The target is adenylate kinase from a candidate-phyla bacterium, an enzyme that interconverts adenine nucleotides. The site combines the end of a helix near its N-terminus with the C-terminal helix and tail, presenting hydrophobic side chains among charged ones.

Target sequence: MQKDIVLFGIQGSGKGTQASNILKAFEHYKYLEPGNIFRALNSNTNLISEYVKDTIKKGKMVSDNLVFDLFRLCSHLLEPQEAFLIDGFPRNAQQLEFFLSYQERHQRDFVAVYFDLSRDLAVERIQIRAKEQNREDDLNMETVNKRLDLFEQETLPVIQKLNSLNKLITVNANQSIEEVFAELVEKLGFLPEGK

The binder, which carries every replacement below, is a nanobody that starts as: QVQLQESGGGLVQPGGSLRLSCAASGFTFSDGLMSWVRQAPGEGREWVSSIQVKKDYKWYADSVKGRFTIARDNVKNTLYLLMDSLKSDDTAVYYCAKFKAGSPRQAEIYWGQGTQVTVSS

Predicted complex (target, then binder):
């Protein structure tokens, strides 16, 4: 039975690209990103849609308890040979406490992967991407900085705790897409160790 | 019993070409990730290229992208590395590796014995 994989990375780190690479390389992983699932449940005809509209349209985060319930639901959908590739959860200390307790109770092993990129490089990448896509006028650095601040304030402590538990692999995100993928696969034990 | 046997290495001048083969026995290609890894004298192992056998997704190290091509032949149960525009820096022992997908707790890796590639003027 494979370990669940939990992905961490600041905006601009290339985390999403590497999630796609993992899913292409290894068929038994099932992607779980709670925000996307809640957005997919949005329609005009039910209680969940009303909550999502009131939450998303007001710029509020989905409550932790609903994220927990979604995670429980998704875990019941896995076949015995399957494992999660988790993105965007756990994002704060309360979510980490739930996740660690859940994984222990259900005897689900996991490894966390941190795509390490400095804030300065992340900002540079975000600006370069906006320029390449002719979206410089759409770039809101106040919103970007708020997201980066939130990551540093709430998610870095989660990463640090996972490291103290010997559950964290750090990957240098300041490399090409292919080199990040190679390092990731090596450190997950899927390739021989390089120098 | 799973075995991987590399062949096709040799001595070649800079700018030359080689085709490496990795014959598999004891299993057929059905799923998973296969890789080429190389080790130069006095160096650690360096990943070169990978292929997801079932879906045919391919990855290349930056140092070989555009020059090397990974391929497989499911009928012959063989993995290939087509190497063009060879440089002295490509001198190494080249290894084929197969990862056992879906193994509990840890992937198991099957290795070949390696084939020597030497690029020298």
């Amino acid at each position: 039975m494979q370990k669940d994989i939990v992905l961490f990375g600041i905006q601009g780190s290339g985390k999403g690209t590497q999630a796609s690479n993992i899913l292409k390389a290894f068929e038994h992983y099932k992607y779980l990103e709670p925000g996307n699932i809640f957005r997919a449940l949005n329609s005009n005809t039910n209680l969940i849609s009303e909550y999502v509209k009131d939450t998303i349209k007001k710029g509020k985060m989905v409550s932790d308890n609903l994220v927990f319930d979604l995670f429980r639901l998704c875990s019941h959908l896995l076949e015995p040979q399957e494992a999660f590739l988790i993105d965007g959860f756990p994002r704060n200390a309360q979510q980490l406490e739930f996740f660690l307790s859940y994984q222990e109770r259900h005897q689900r092993d996991f490894v966390a992967v941190y795509f390490d990129l400095s804030r300065d490089l992340a900002v540079e990448r975000i600006q370069i991407r906006a320029k390449e896509q002719n979206r410089e006028d759409d770039l809101n650095m106040e919103t970007v900085n708020k997201r980066l601040d939130l990551f540093e304030q709430e998610t870095l402590p989660v990463i640090q705790k996972l490291n103290s538990l010997n559950k964290l692999i750090t990957v240098n995100a300041n490399q090409s897409i292919e080199e990040v993928f190679a390092e990731l696969v090596e450190k997950l034990g899927f390739l021989p160790e390089g120098k | 019993q799973v075995q991987l046997q590399e062949s096709g290495g040799g001595l070649v001048q800079p700018g030359g070409s080689l085709r490496l083969s990795c014959a598999a026995s004891g299993f057929t290609f059905s799923d998973g990730l296969m890789s080429w890894v190389r080790q130069a004298p006095g160096e650690g192992r360096e990943w070169v290229s990978s292929i997801q056998v079932k879906k045919d997704y391919k990855w290349y190290a930056d140092s070989v992208k555009g020059r090397f091509t990974i391929a497989r032949d499911n009928v012959k149960n063989t993995l290939y590395l087509l190497m063009d525009s060879l440089k002295s820096d490509d001198t190494a022992v080249y290894y084929c590796a197969k990862f056992k997908a879906g193994s509990p707790r840890q992937a198991e890796i099957y290795w070949g014995q390696g084939t020597q590639v030497t690029v020298s003027s």

All structures and effects here come from a structure prediction model, so real binding may differ.

The first design combines G102N and A107M in CDR3 and scores far below the starting sequence. Originally, binder Ala107 rests on target Phe190, while binder Gly102 only grazes target Gln2 and His28. The variant cannot be placed reliably, so its contacts are unknown. Added bulk may crowd the loop, but either replacement could be responsible.

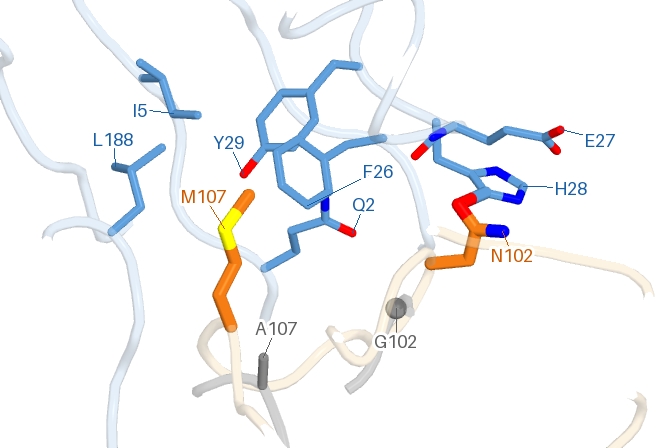
A107M and G102N near target Gln2, Phe26, His28 and Tyr29, with old side chains gray, new ones orange and target residues blue. These views use one predicted model apiece and draw its polar contacts as dashes; the discussion ignores those that don't recur across predictions.

F99Y with R105D, also in CDR3, is predicted to be strongly deleterious. Binder Phe99 lies against target Phe190 and Leu191, and binder Arg105 skims target Met1 and Lys3. No dependable binding mode remains. Putting a hydroxyl into a greasy contact could be costly, though the charge reversal may matter too.

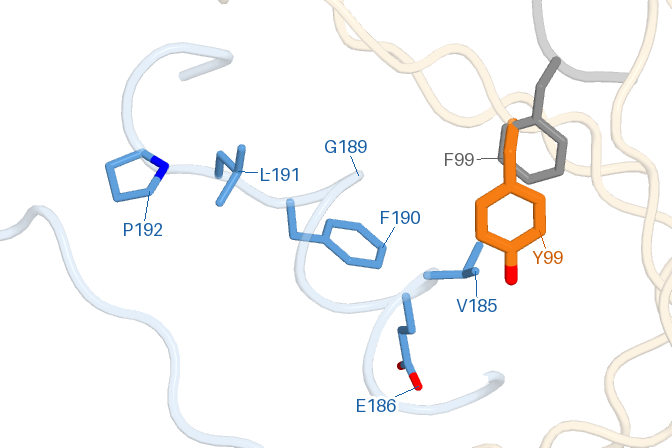
F99Y beside target Val185, Gly189, Phe190 and Leu191.

In CDR2, K55R plus W59Y makes the modelled interface deteriorate sharply. Binder Trp59 hydrogen-bonds to target Asn21 and covers target Lys24, Ala25 and Phe181, bridging both helices, whereas binder Lys55 hardly reaches target Glu27. The new pose is uncertain, but tyrosine's single ring may be unable to span what the indole does.

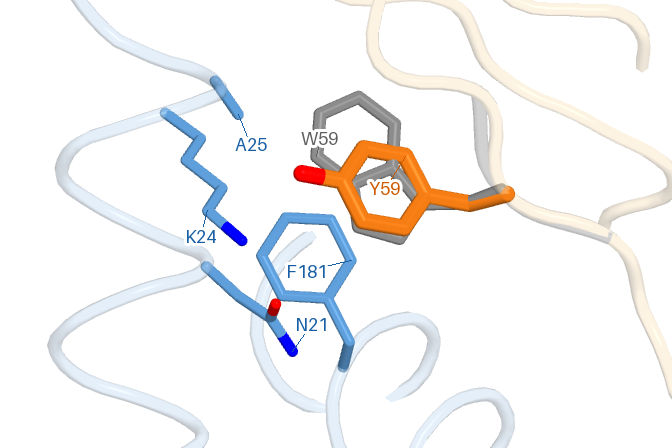
W59Y with target Asn21, Lys24, Ala25 and Phe181.

At the same positions, K55S with W59V scores below the parent sequence, again without a trustworthy pose. Valine has neither tryptophan's broad face nor its side-chain hydrogen-bond donor. The contacts do not explain why this pair loses less than the more conservative one.

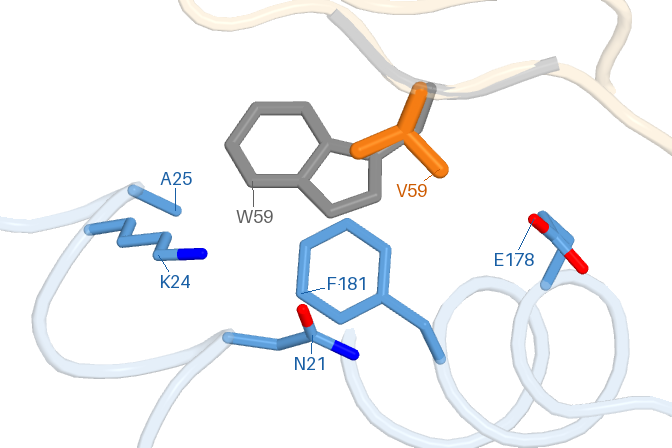
W59V overlaid on the parent pose, near target Asn21, Lys24, Ala25 and Phe181.

W59L alone is predicted to destabilize the complex greatly. The nanobody has no well-defined placement, and here the loss belongs to a single replacement. Hydrophobicity is apparently not enough: leucine cannot hydrogen-bond to target Asn21 through its side chain, and probably fits across the two helices less well than a flat indole.

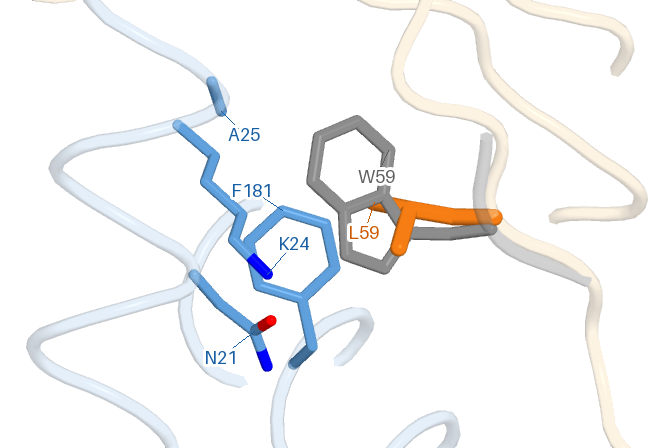
W59L superimposed on the parent pose, with target Asn21, Lys24, Ala25 and Phe181.

Pairing S50T in CDR2 with I109G in CDR3 is expected to hurt badly. Binder Ser50 has no consistent target partner, but binder Ile109 sits against target Leu191. Removing that hydrophobic side chain is a plausible reason why no clear pose emerges, although the threonine could contribute.

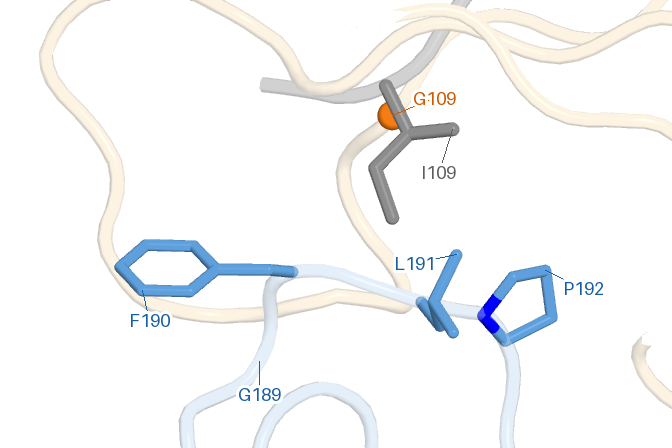
I109G on the parent pose, beside target Gly189, Phe190, Leu191 and Pro192.

D56G in CDR2 is predicted to be neutral, and the parent sequence stays. Neither aspartate nor glycine makes lasting contact with the target, which may explain the tolerance. Elsewhere, binder Lys55 and Pro104 gain contacts with target Glu27 and Leu188 respectively, with no evident net benefit.

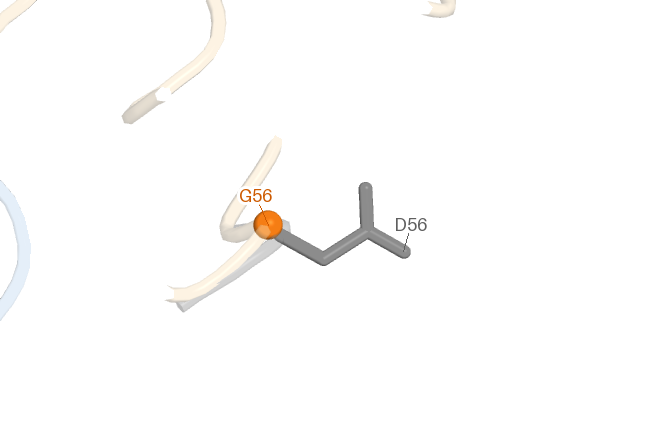
D56G, with no target residue close enough to be drawn.

The design carrying Y57D in CDR2 and P104K in CDR3 scores far below the parent sequence. Binder Tyr57 leans on target Lys24, while binder Pro104 has no regular contact. Aspartate might seem a good partner for lysine, but no credible pose supports a salt bridge. Lost aromatic packing or a looser CDR3 could each be the cause.

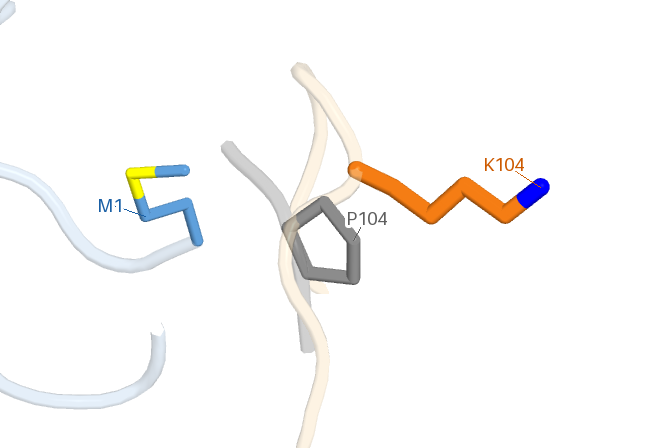
P104K laid onto the parent pose, near target Met1.

With L33K in CDR1 and I109V in CDR3, the modelled interface deteriorates severely. Binder Leu33 and Ile109 normally meet target Phe26 and Leu191 respectively, and the variant finds no settled position. A likely problem is the cost of stripping water from a lysine at a nonpolar patch, while the shorter valine may also give up packing.

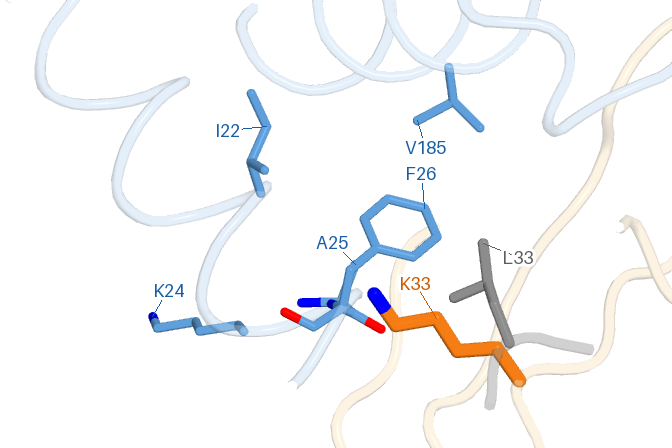
L33K overlaid on the parent pose, near target Ile22, Ala25, Phe26 and Val185.

S35V in CDR1 together with Q52E in CDR2 is predicted to be highly deleterious. Binder Ser35 just brushes target Leu191, and binder Gln52 lies on target Ala25. Glutamate would bring a charge to an alanine that cannot compensate it, and valine may crowd its neighbours. Without a reliable pose, both remain guesses.

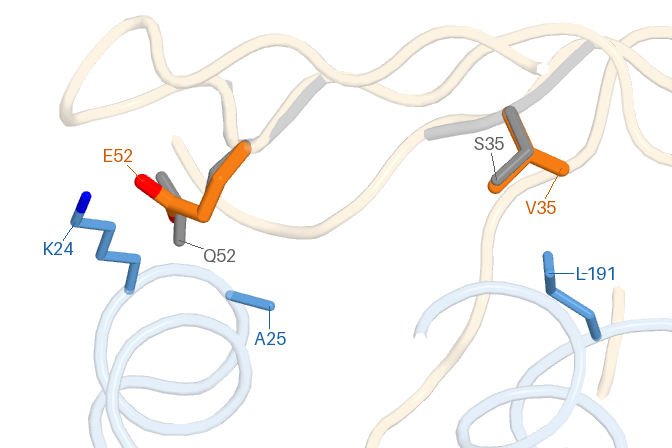
Q52E and S35V on the parent pose, with target Lys24, Ala25 and Leu191.

L33F is predicted to stabilize the complex greatly, and this design becomes the parent sequence. Leucine engages only target Phe26, whereas phenylalanine reaches target Ala25, Phe26 and Phe181. The larger ring seems to fill a hydrophobic space between the two halves of the site, consistent with the poor showing of the lysine design. CDR3 adjusts too: binder Ile109 gains target Phe190, while binder Phe99 loses target Leu191.

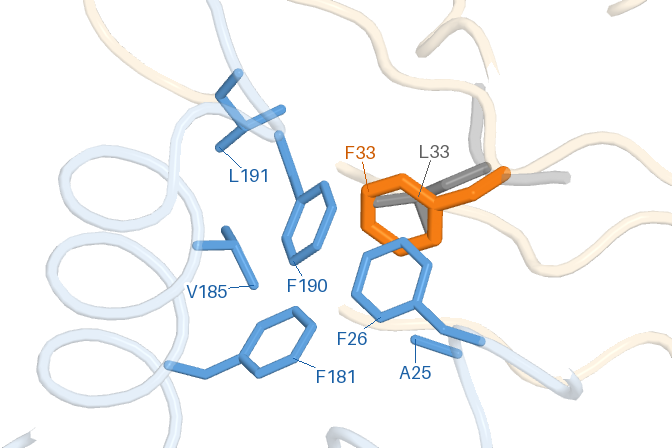
L33F among target Ala25, Phe26, Phe181 and Val185.

Adding A107G and I109F improves the modelled interface, and both are carried forward. Binder position 107 only grazes target Gly189, before and after. Binder Phe109 keeps isoleucine's partners, target Phe190, Leu191 and Pro192, and may cover this nonpolar tail more fully, though the glycine's share cannot be separated. Meanwhile, binder Phe99 picks up target Gly189, and the binder's framework Trp47 loses target Glu178.

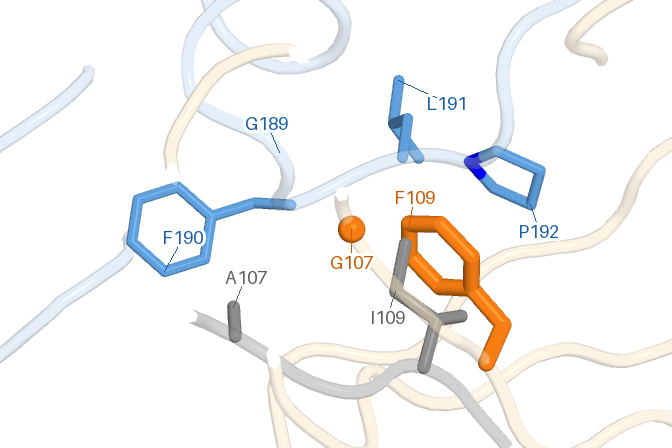
I109F and A107G beside target Gly189, Phe190, Leu191 and Pro192.

Y57F with F99M is expected to hurt a great deal. In the parent sequence, binder Tyr57 contacts target Lys24, and binder Phe99 contacts target Gly189 and Phe190. The variant has no convincing pose. Flexible methionine may substitute poorly for a rigid ring, or the tyrosine hydroxyl may matter in a way the contacts do not show.

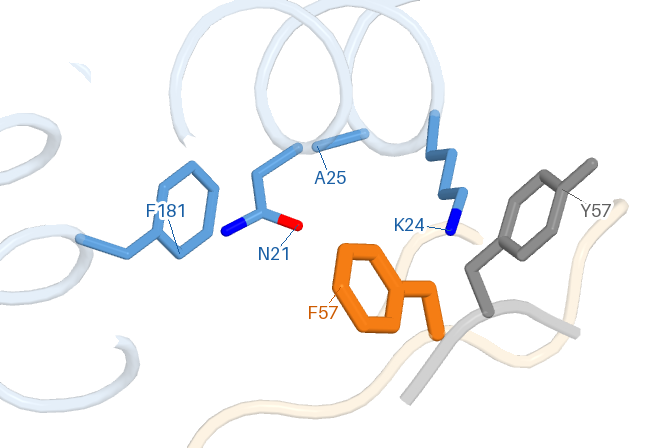
Y57F near target Asn21, Lys24, Ala25 and Phe181.

The CDR3 pair G102Q and Q106P is predicted to be beneficial and joins the parent sequence. Where glycine has no steady partner, binder Gln102 hydrogen-bonds to target Tyr29 and rests against target Phe190. Binder position 106 makes no lasting contact either way, though proline might stiffen the loop, and binder Phe99 loses target Gly189. The new hydrogen bond is an attractive explanation, but neither replacement is tested alone. The earlier asparagine at 102 is shorter and comes with A107M in a different background, so the two are not directly comparable.

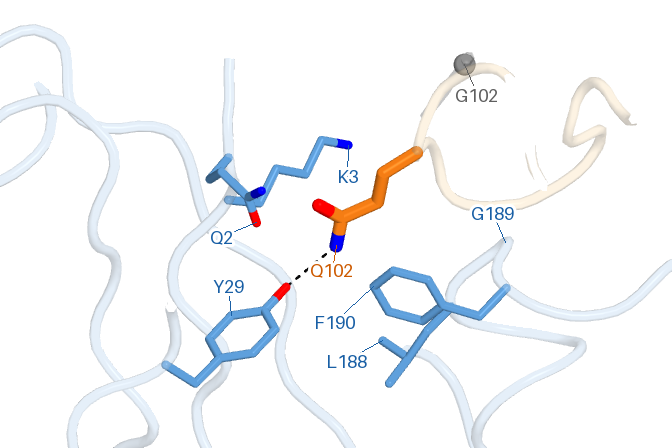
G102Q near target Gln2, Tyr29 and Phe190, with the old binder laid onto the new pose.

Next door in CDR3, A101L scores far below the parent sequence. Alanine lightly touches target Gly189, while leucine makes only glancing contact with target Gln2, His28 and Phe190. The pose shifts, and binder Phe99 regains target Gly189. The extra bulk appears to displace the nanobody without earning solid packing of its own.

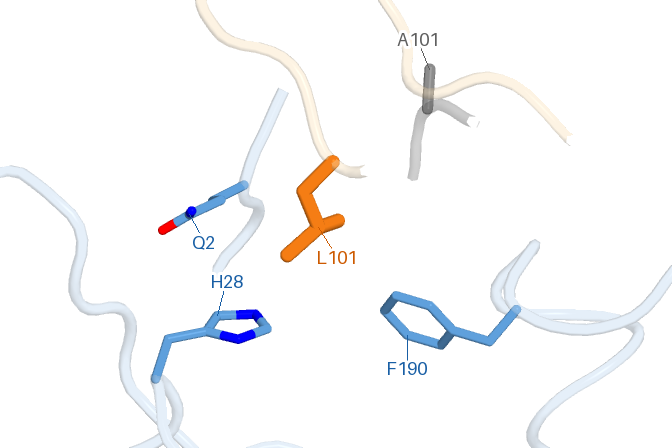
A101L near target Gln2, His28 and Phe190, with the old binder superimposed on the new pose.

Combining F33V with W59L is predicted to destabilize the complex severely. In the parent sequence, both binder rings contact target Ala25 and Phe181, with the phenylalanine also on target Phe26 and the tryptophan on target Asn21 and Lys24. The smaller aliphatic pair yields no reliable pose. Since W59L is already very damaging alone in the starting sequence, the cost of valine is unclear.

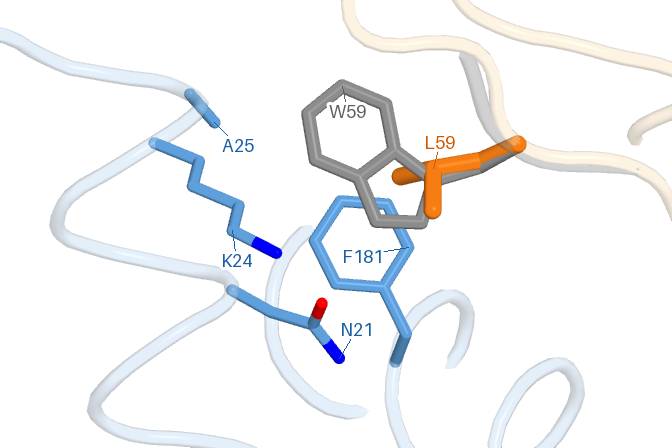
W59L laid onto the parent pose, beside target Asn21, Lys24, Ala25 and Phe181.

The best design overall carries L33F, G102Q, Q106P, A107G and I109F. It scores far above the start, and its interface is predicted with confidence.

Final sequence: QVQLQESGGGLVQPGGSLRLSCAASGFTFSDGFMSWVRQAPGEGREWVSSIQVKKDYKWYADSVKGRFTIARDNVKNTLYLLMDSLKSDDTAVYYCAKFKAQSPRPGEFYWGQGTQVTVSS

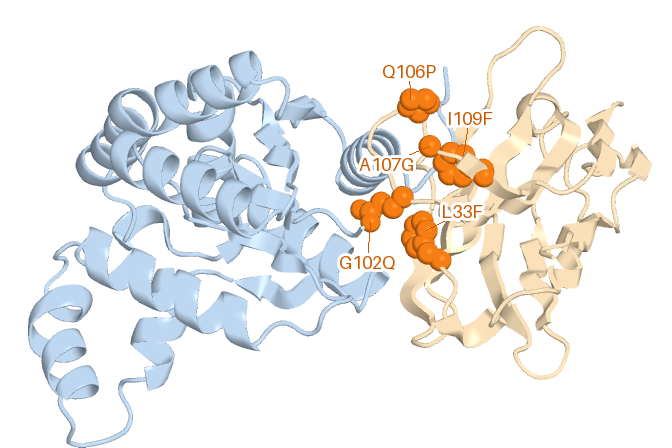
The final complex, with the target pale blue, the binder pale orange and side chains that differ from the start as orange spheres.

For this target, the predictions favor aromatic coverage of two hydrophobic patches. At target Ala25, Phe26 and Phe181, they prefer binder Phe33 and Trp59, the latter also hydrogen-bonding to target Asn21. Single replacements support both preferences. Along the target's tail, from Gly189 to Pro192, they favor binder Phe99 and Phe109, supported by framework Trp47 and Trp111, although the evidence here comes from paired replacements.

Around that core, the favored design places binder Tyr57 on target Lys24 and binder Gln52 on target Ala25, and hydrogen-bonds binder Gln102 to target Tyr29. Basic binder residues meet the target's acidic ones in modelled salt bridges: Lys54 with target Glu27, Lys65 with target Glu178, and Arg105 with target Glu186 and Glu193. Their individual worth is untested.

The predictions argue most clearly against shrinking binder Trp59 or putting a bulky residue such as leucine at binder position 101. More tentatively, they discourage charges at binder positions 33, 52 and 57, smaller side chains at 109, and exchanging the phenylalanine at 99.